Client: What are the two sequences?

Consultant: The target is an acyl carrier protein from Bacillales: MSVKKQVCVLLSDQGCGVLPVDEIGEDMGLFEIGFDSLRYMEFIVLLEEHYGIQWPDDALEISSATKVKDMIGVLEGCL

The starting binder is an antibody Fv: VH: EVQLVQSGAEVKKPGSSVKVSCKASGYTFTSYRMHWVRQAPGQGLEWIGYINPSSGTTKYAQKFQGRVTLTSDKSTSTAYMELSSLRSEDTAVYYCARGDRRETIMDVWGQGTTVTVSS VL: DIQMTQSPSSLSASVGDRVTITCRASEHVIIFVSWYQQKPGKVPKLLIYNADDLEEGVPSRFSGSGSGTDFTLTISSLQPEDVATYYCQHNFLNPRTFGQGTRLEIK

In silico complex, binder last:
Amino acid sequence: MSVKKQVCVLLSDQGCGVLPVDEIGEDMGLFEIGFDSLRYMEFIVLLEEHYGIQWPDDALEISSATKVKDMIGVLEGCL
Amino acid sequence: EVQLVQSGAEVKKPGSSVKVSCKASGYTFTSYRMHWVRQAPGQGLEWIGYINPSSGTTKYAQKFQGRVTLTSDKSTSTAYMELSSLRSEDTAVYYCARGDRRETIMDVWGQGTTVTVSS
Amino acid sequence: DIQMTQSPSSLSASVGDRVTITCRASEHVIIFVSWYQQKPGKVPKLLIYNADDLEEGVPSRFSGSGSGTDFTLTISSLQPEDVATYYCQHNFLNPRTFGQGTRLEIK
């Protein structure tokens, strides 16, 4: 299973999110898939614990334009 | 060829400490985590913790928190596990294992280091 | 902490038998379970990761399945060299706990 697919699983209702995994696409916005600031921080903590990484401080800030693929890109840079 | 070579067997008294080394070769040391796992005689595998050599970040199982210290030396590609306040139930084979960061798995294991704690 | 409970603790089977070993997590681990084989006197060896992905070099008679809390390792046709203790481990969150092991022997 690719890191991309793993991230979608973690963003889904199996992880920190509210949507089934098959309703999450990499071009969708984080707020579009039902994330708020609390769920986002829970997701970052989950990524750090699962992958054993430290999320870059300069990548913590997100906006309404932030997409699932942006998160995948940051994570892949940490791996 | 990826290899993890551990230090030799140790015999220790209760209350003392042991430090086991694990020298890595054949890959980029800082690109993988190093896990430590032990196995008491006739028993199963028990996860101790890991270190990320690139950052020095460690995670420990609660059972070992306060008694175990994991360190690494990037210049020698060597990971270390130190266990203090040894008791007879710490008698085990101690393994290091390389941790693939993408799959979060232990894909290469050291040969093991037998630590015997007896009075 | 997430506990992994294996069943059975030991089993004996004949060459050619289909062997099934199960592992139950105390909390949901999604698909993040690995299976390891430890032959007598040897170090553990990774067989399966992410529940059903076969590690390179592992014979195709080994397979894994499951998600959530219930996971299975299957050997489709037992061979003499498969005598070992088998361990599951979750890799979802810390600590990365192992199951207690299943000892497999040949009748």
């Amino acid at each position: 299973m690719s890191v991309k697919k793993q991230v979608c699983v973690l963003l889904s209702d199996q992880g920190c999110g509210v949507l089934p995994v098959d309703e999450i696409g990499e071009d969708m916005g984080l707020f579009e898939i039902g994330f708020d600031s609390l769920r986002y921080m829970e997701f970052i903590v989950l990524l750090e614990e699962h992958y054993g990484i430290q999320w870059p401080d300069d990548a913590l800030e997100i906006s309404s334009a932030t997409k699932v693929k942006d998160m995948i890109g940051v994570l892949e840079g940490c791996l | 060829e990826v290899q993890l070579v551990q230090s030799g067997a140790e015999v220790k008294k209760p209350g003392s400490s042991v430090k086991v080394s694990c020298k890595a070769s054949g890959y980029t040391f800082t690109s993988y985590r190093m896990h430590w796992v032990r196995q008491a005689p006739g028993q199963g595998l028990e996860w101790i913790g890991y270190i990320n050599p690139s950052s020095g970040t460690t995670k420990y199982a609660q059972k070992f928190q306060g008694r175990v210290t994991l360190t690494s030396d990037k210049s020698t590609s060597t990971a270390y596990m130190e266990l203090s306040s040894l008791r007879s139930e710490d008698t085990a084979v101690y393994y290091c294992a390389r941790g693939d960061r993408r799959e979060t798995i232990m894909d290469v294991w050291g040969q093991g280091t037998t630590v015997t704690v007896s009075s | 902490d997430i506990q992994m409970t294996q069943s059975p603790s030991s089993l004996s089977a004949s060459v050619g038998d289909r062997v099934t070993i199960t592992c139950r997590a105390s909390e949901h681990v999604i698909i993040f379970v690995s299976w390891y084989q430890q032959k007598p006197g040897k170090v553990p060896k990774l067989l399966i990761y992410n529940a059903d992905d076969l590690e390179e070099g592992v014979p195709s008679r080994f397979s894994g399945s499951g998600s959530g809390t219930d996971f299975t390792l299957t050997i489709s046709s037992l061979q003499p060299e498969d005598v070992a203790t088998y361990y599951c481990q979750h890799n979802f969150l810390n600590p990365r706990t192992f199951g207690q092991g299943t000892r497999l022997e040949i009748k």

Client: Where does it sit?

Consultant: The site includes the target's helical Lys5, Gln6, Val9, Leu10, Leu46, Glu49, His50, Tyr51 and Glu76, plus loop residues such as Met1, Val3, Gln14, Gly52 and Leu79. Binder residues carry H: or L: for the heavy or light chain, each numbered sequentially; unprefixed residues are the target's. All structures and outcomes here are computed, and none of these binders has been made or measured.

Client: What does the first trial show, with H:p.Arg33Tyr, L:p.Ile30Arg and L:p.Asn94Arg?

Consultant: It ranks about level with the start, which remains the working design. L:Arg30 adds contact with Val9 and a hydrogen bond to the Gln14 backbone, L:Arg94 forms a salt bridge with Glu49, and H:Tyr33 bonds to the Gly52 backbone as well as that of Tyr51. Hydrogen bonds to Met1, Glu49 and His50 disappear elsewhere, perhaps cancelling the benefit.

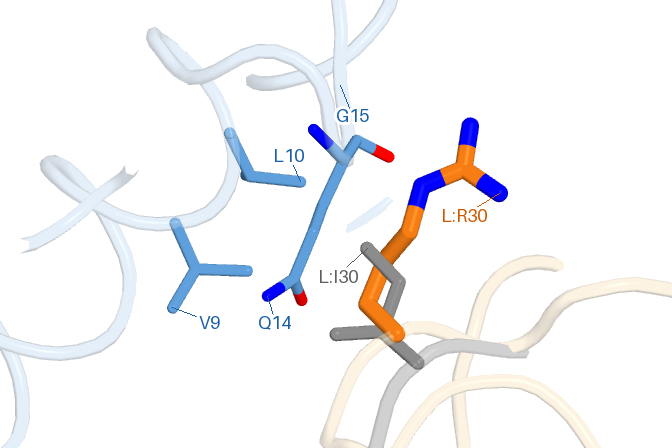
L:p.Ile30Arg beside target Val9, Leu10, Gln14 and Gly15, with the old side chain gray, the new one orange and the target's residues blue. The close-ups each come from a single predicted structure, whose polar contacts are dashed; the text counts only contacts that most of the models share.

Client: And H:p.Tyr50Asn with L:p.Ile30Gln and L:p.Asn94Arg?

Consultant: That scores far below the start. L:Gln30 reaches Val9 and Gln14, but H:Asn50 gives up a faint touch on Gly52, and L:Arg94 finds no lasting partner this time. In CDR-H3, H:Arg102 loses its salt bridge to Glu76, and H:Thr104 leaves His50 and Tyr51. The heavy chain may be seated less well.

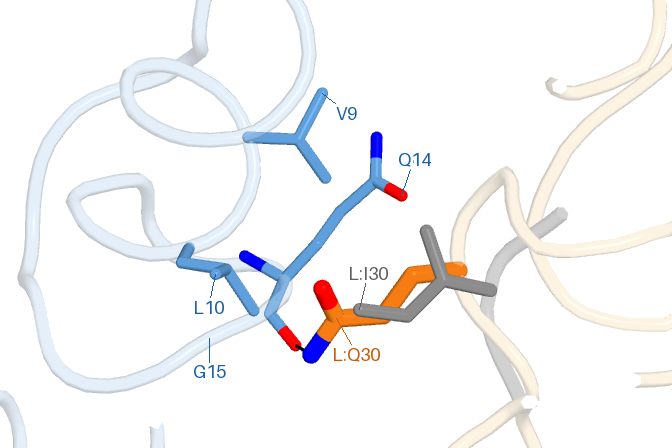
L:p.Ile30Gln near target Val9, Leu10, Gln14 and Gly15.

Client: What about H:p.Arg102Pro and L:p.Phe92Ile?

Consultant: The pair ranks lower. L:Ile92 preserves the contacts with Leu46 and His50, whereas H:Pro102 keeps Val3 but loses Leu79 and Glu76. Proline's short reach and rigid backbone may suit this loop poorly, though neither edit appears alone.

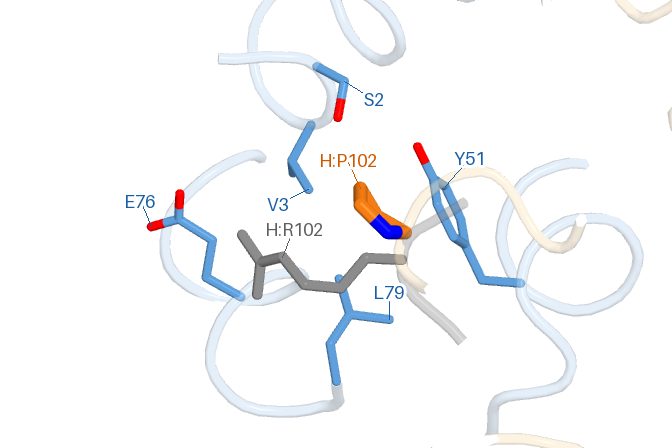
H:p.Arg102Pro with target Ser2, Val3, Tyr51, Glu76 and Leu79.

Client: How do L:p.Ile30Glu, L:p.Ile31Tyr and L:p.Phe32Tyr fare?

Consultant: They bring a large predicted loss. The original CDR-L1 residues form a hydrophobic strip against Met1, Gln6, Leu10, Gln14 and His50. Added charge and hydroxyls may disrupt it, but the variant has no reliable placement from which to read new contacts.

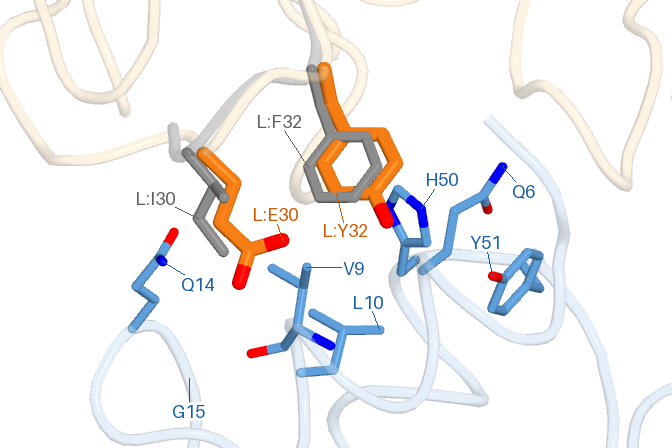
L:p.Phe32Tyr and L:p.Ile30Glu, laid onto the earlier design's pose, near target Gln6, Val9, Leu10, Gln14, Gly15, His50 and Tyr51.

Client: And L:p.Phe32Leu alone?

Consultant: It is predicted to be severely damaging, again leaving the binding geometry uncertain. L:Phe32 lies against Gln6, Leu10 and His50. Leucine is also hydrophobic, so the size and flat face of the ring probably matter.

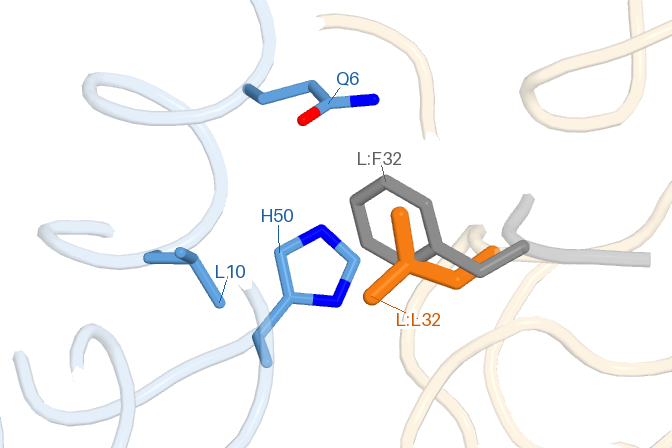
L:p.Phe32Leu among target Gln6, Leu10 and His50.

Client: What does L:p.Asn94Gly do?

Consultant: It ranks higher and becomes the working design. This CDR-L3 position loses its backbone hydrogen bond to Glu49, and the bonds from L:Asp53 to Met1 and L:Arg96 to Glu49 also go. However, L:Ile31 now meets Lys5 and Val9, and L:Asn50 bonds to Gln6. Glycine's flexibility may let the light chain settle better against that helix.

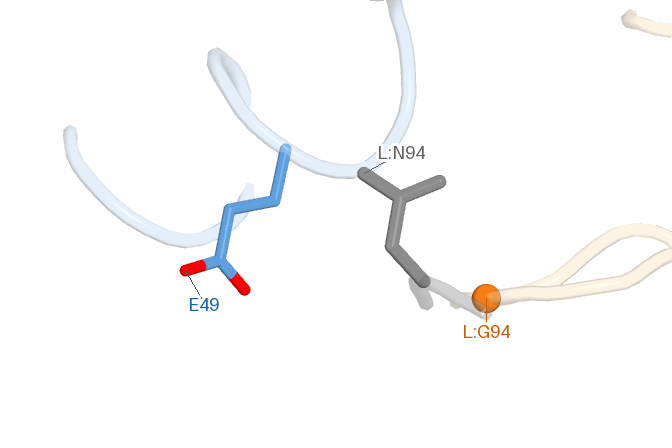
L:p.Asn94Gly beside target Glu49.

Client: What follows from H:p.Thr104Leu, L:p.Ile30Leu and L:p.Leu93Ser?

Consultant: A predicted gain, so all three are carried forward. H:Leu104 rests against His50 and Tyr51, where threonine only grazes His50 in the preceding design. L:Leu30 extends from Gln14 to Val9 and Leu10, and CDR-H3 gains hydrogen bonds to Cys78 and Gln6. Better hydrophobic coverage plausibly outweighs L:Ser93 surrendering most contact with Leu46, Glu49 and His50.

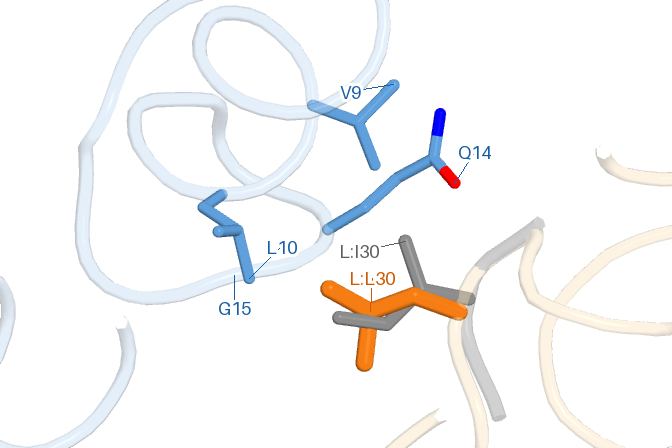
L:p.Ile30Leu with target Val9, Leu10, Gln14 and Gly15.

Client: How about L:p.Asn50Val and L:p.Asp53Glu in CDR-L2?

Consultant: This variant is expected to be a weaker binder. L:Glu53 maintains the salt bridge to Lys5, while L:Val50 touches Gln6 but cannot replace asparagine's side-chain hydrogen bond. That polar pairing may be the cost.

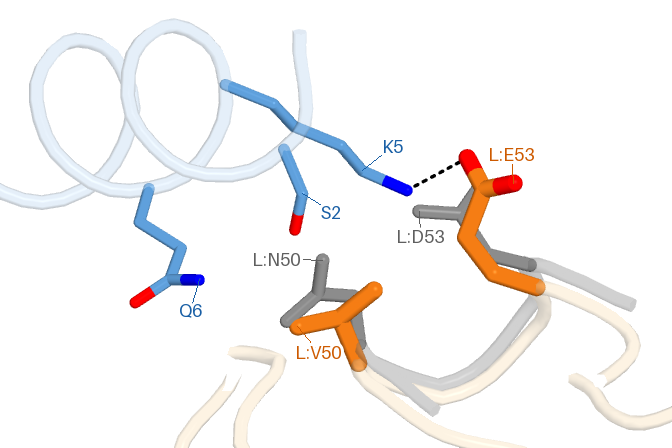
L:p.Asn50Val and L:p.Asp53Glu near target Ser2, Lys5 and Gln6.

Client: And H:p.Arg102Tyr, H:p.Leu104Thr, L:p.Leu30Tyr and L:p.Phe92Leu together?

Consultant: They rank far lower. H:Thr104 loses His50 and Tyr51, and L:Leu92 loses Leu46. H:Tyr102 gains Met1 but drops Gln6 and Glu76, while L:Tyr30 trades Val9 for Gly15 and Leu46. Thinner hydrophobic contact around His50 is one possible cause among several.

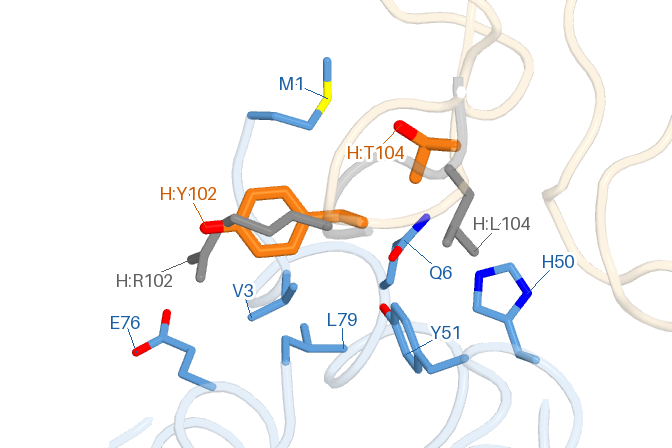
H:p.Arg102Tyr and H:p.Leu104Thr with target Met1, Val3, Gln6, His50, Tyr51, Glu76 and Leu79.

Client: What about H:p.Leu104Asp, L:p.Asp53Glu, L:p.Phe92Trp and L:p.Arg96His?

Consultant: The predicted loss is large. H:Asp104 abandons His50 and Tyr51, and L:His96 loses arginine's bond to the His50 backbone. L:Glu53 still pairs with Lys5. L:Trp92 reaches Leu10 just as L:Phe32 loses it, hinting that the bigger ring displaces its neighbour.

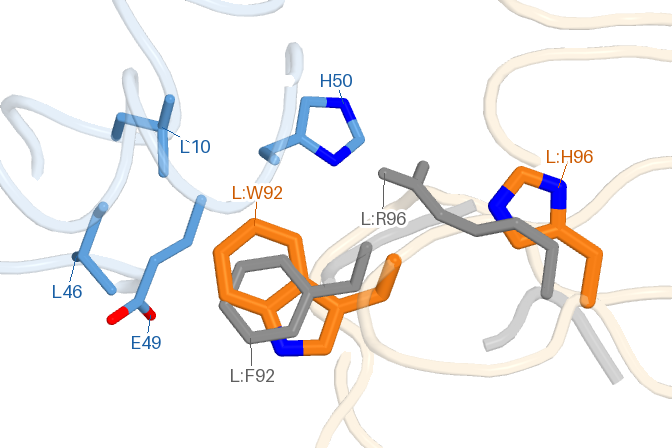
L:p.Phe92Trp and L:p.Arg96His beside target Leu10, Leu46, Glu49 and His50.

Client: How do H:p.Arg33Phe and H:p.Met106Leu compare?

Consultant: They score above the working design and join it. In CDR-H1, H:Phe33 lies against Gly52, replacing arginine's hydrogen bond to the Tyr51 backbone. Glycine leaves backbone exposed, which can suit a flat ring. Position H:106 has no persistent target contact before or after, so any contribution there is probably indirect.

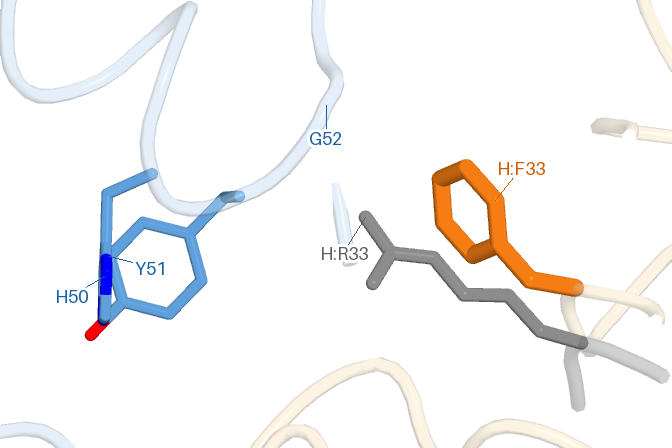
H:p.Arg33Phe near target His50, Tyr51 and Gly52.

Client: And H:p.Glu103Thr with L:p.Asp53Tyr?

Consultant: They are predicted to be tolerated, without advancing the working design. H:Thr103 loses Ser2, and L:Tyr53 exchanges the Lys5 salt bridge for contact with Met1. L:Asp52 also releases Lys5, and L:Asn50 releases Gln6, so these polar links seem dispensable here.

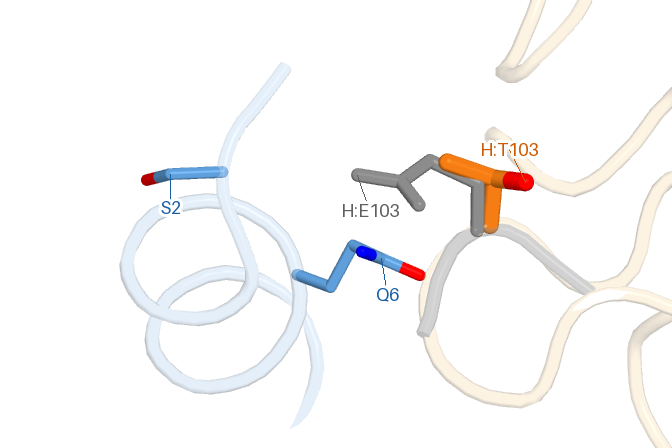
H:p.Glu103Thr with target Ser2 and Gln6.

Client: What comes of H:p.Phe33Leu, H:p.Tyr50His, H:p.Leu104Phe and L:p.Tyr49His?

Consultant: A much weaker binder is expected. H:Leu33 and H:His50 both lose Gly52, and the framework residue L:His49 loses a slight contact with Ser2. H:Phe104 still meets His50 and Tyr51. Shrinking the aromatics around Gly52 may hurt, but the four effects cannot be separated.

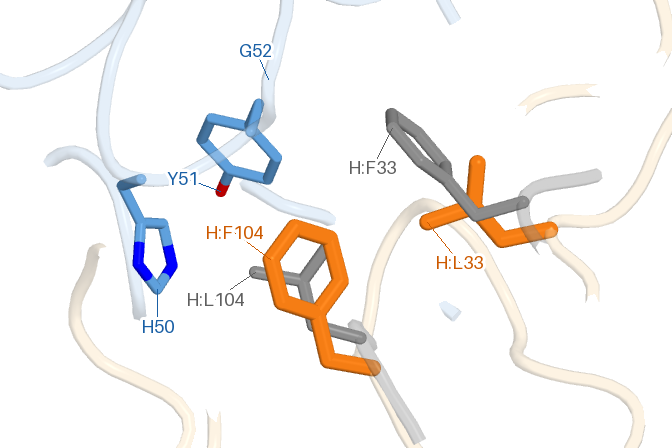
H:p.Leu104Phe and H:p.Phe33Leu beside target His50, Tyr51 and Gly52.

Client: How about H:p.Ser55Asp, H:p.Arg102Tyr and L:p.Arg96Met?

Consultant: The ranking hardly moves, and the working design stands. Position H:55 stays off the target, and H:Tyr102 keeps Val3, Leu79 and Gln6 while losing Glu76. L:Met96 forfeits hydrogen bonds to the Glu49 and His50 backbones, perhaps offset by a new one from L:Gly94 to Glu49.

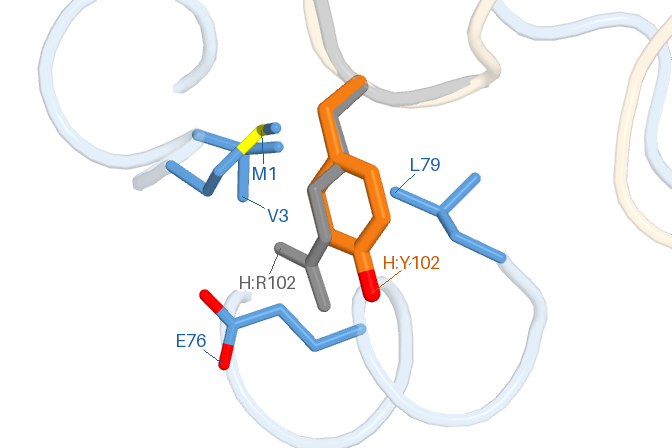
H:p.Arg102Tyr near target Met1, Val3, Glu76 and Leu79.

Client: And H:p.Arg102Tyr by itself?

Consultant: It is predicted to be neutral and is not kept. The Glu76 salt bridge goes, while contact with Val3 and Leu79 and the backbone bond to Gln6 remain. A ring can apparently do the job of arginine's long side chain without the charge.

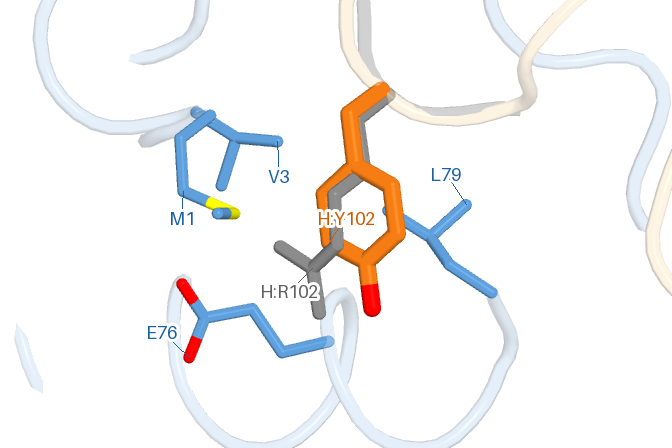
H:p.Arg102Tyr alone, with target Met1, Val3, Glu76 and Leu79.

Client: What about H:p.Arg102Tyr with L:p.Phe92Tyr, L:p.Ser93Arg and L:p.Pro95Thr?

Consultant: This set is predicted to be advantageous and enters the working design. L:Arg93 lies along Leu46 and Glu49, which serine hardly reaches, and takes over the backbone bond to His50 from position L:92, where tyrosine retains Leu46. L:Gly94 bonds backbone to backbone with Glu49, possibly helped by removing the neighbouring proline, although L:Thr95 stays off the target. H:Tyr102 adds Met1, but since it is neutral alone, the reworked CDR-L3 probably contributes.

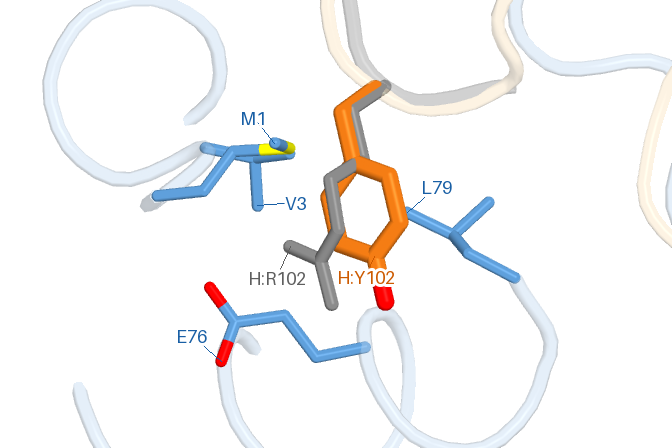
H:p.Arg102Tyr among target Met1, Val3, Glu76 and Leu79.

Client: And H:p.Leu104Thr, L:p.Tyr92Phe, L:p.Arg93Leu and L:p.Arg96Met?

Consultant: They score below the working design. L:Phe92 and L:Leu93 preserve their predecessors' contacts, and position L:96 has no stable partner either way. H:Thr104 only brushes His50 and Tyr51, while contacts from H:Phe33 to Gly52, L:Leu30 to Leu10 and L:Asn91 to His50 vanish. Losing leucine at H:104 is again a suspect.

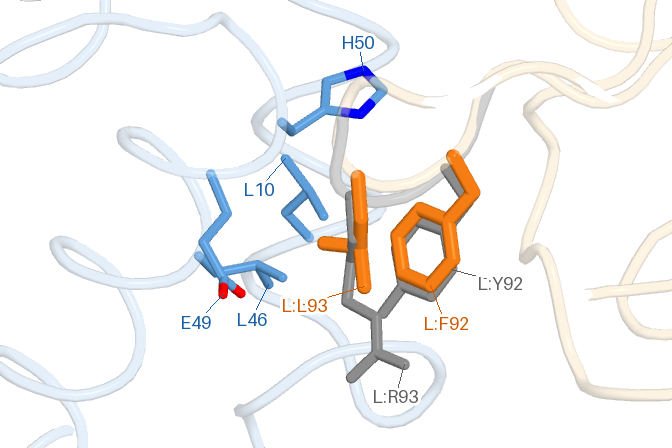
L:p.Arg93Leu and L:p.Tyr92Phe with target Leu10, Leu46, Glu49 and His50.

Client: What does H:p.Lys59Tyr do?

Consultant: It ranks about the same and is left out. This CDR-H2 lysine only skims Glu49, and tyrosine makes no lasting contact. L:Arg93 also loses its packing against Glu49, with little apparent consequence.

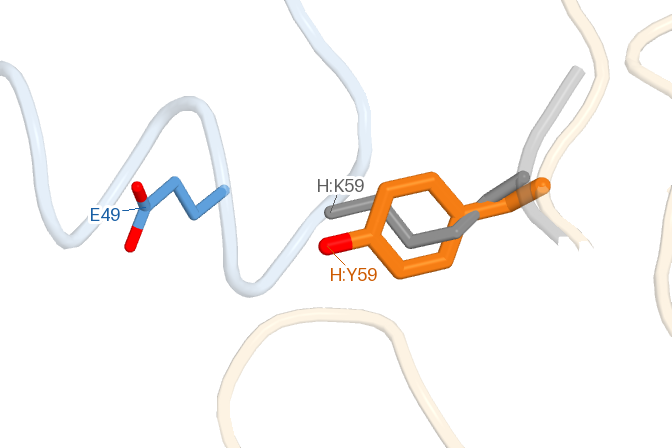
H:p.Lys59Tyr beside target Glu49.

Client: Which design is best overall?

Consultant: The one carrying H:p.Arg33Phe, H:p.Arg102Tyr, H:p.Thr104Leu, H:p.Met106Leu, L:p.Ile30Leu, L:p.Phe92Tyr, L:p.Leu93Arg, L:p.Asn94Gly and L:p.Pro95Thr. It ranks far above the start, and its interface is predicted with confidence.

Its sequence is: VH: EVQLVQSGAEVKKPGSSVKVSCKASGYTFTSYFMHWVRQAPGQGLEWIGYINPSSGTTKYAQKFQGRVTLTSDKSTSTAYMELSSLRSEDTAVYYCARGDRYELILDVWGQGTTVTVSS VL: DIQMTQSPSSLSASVGDRVTITCRASEHVLIFVSWYQQKPGKVPKLLIYNADDLEEGVPSRFSGSGSGTDFTLTISSLQPEDVATYYCQHNYRGTRTFGQGTRLEIK

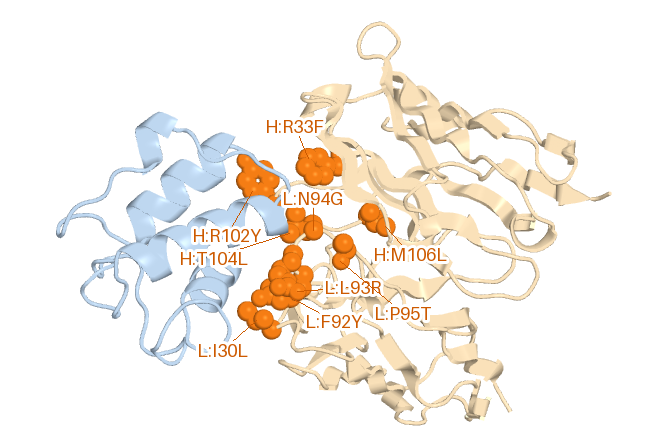
The whole final complex, with the target pale blue, the binder pale orange and side chains that differ from the start as orange spheres.

Client: So what does this target want from a binder?

Consultant: The predictions favor hydrophobic coverage around His50 and Leu10, supported by backbone hydrogen bonds to Gln6, Glu49 and His50. The clearest single-edit evidence is for phenylalanine at L:32, against Gln6, Leu10 and His50, and glycine at L:94, beside Glu49.

From combined edits, they favor leucine at H:104 for His50 and Tyr51, leucine at L:30 for Val9 and Leu10, and phenylalanine at H:33 over Gly52. Phenylalanine or tyrosine at L:92 and a long side chain at L:93 cover Leu46 and Glu49. Either arginine or tyrosine at H:102 serves Val3 and Leu79, and the salt bridges to Glu76 and Lys5 look replaceable.

The predictions argue against swapping out the L:32 ring for leucine. Less certainly, because these edits come in groups, they disfavor short polar residues at H:104, proline at H:102, smaller replacements for H:Tyr50 and valine at L:50.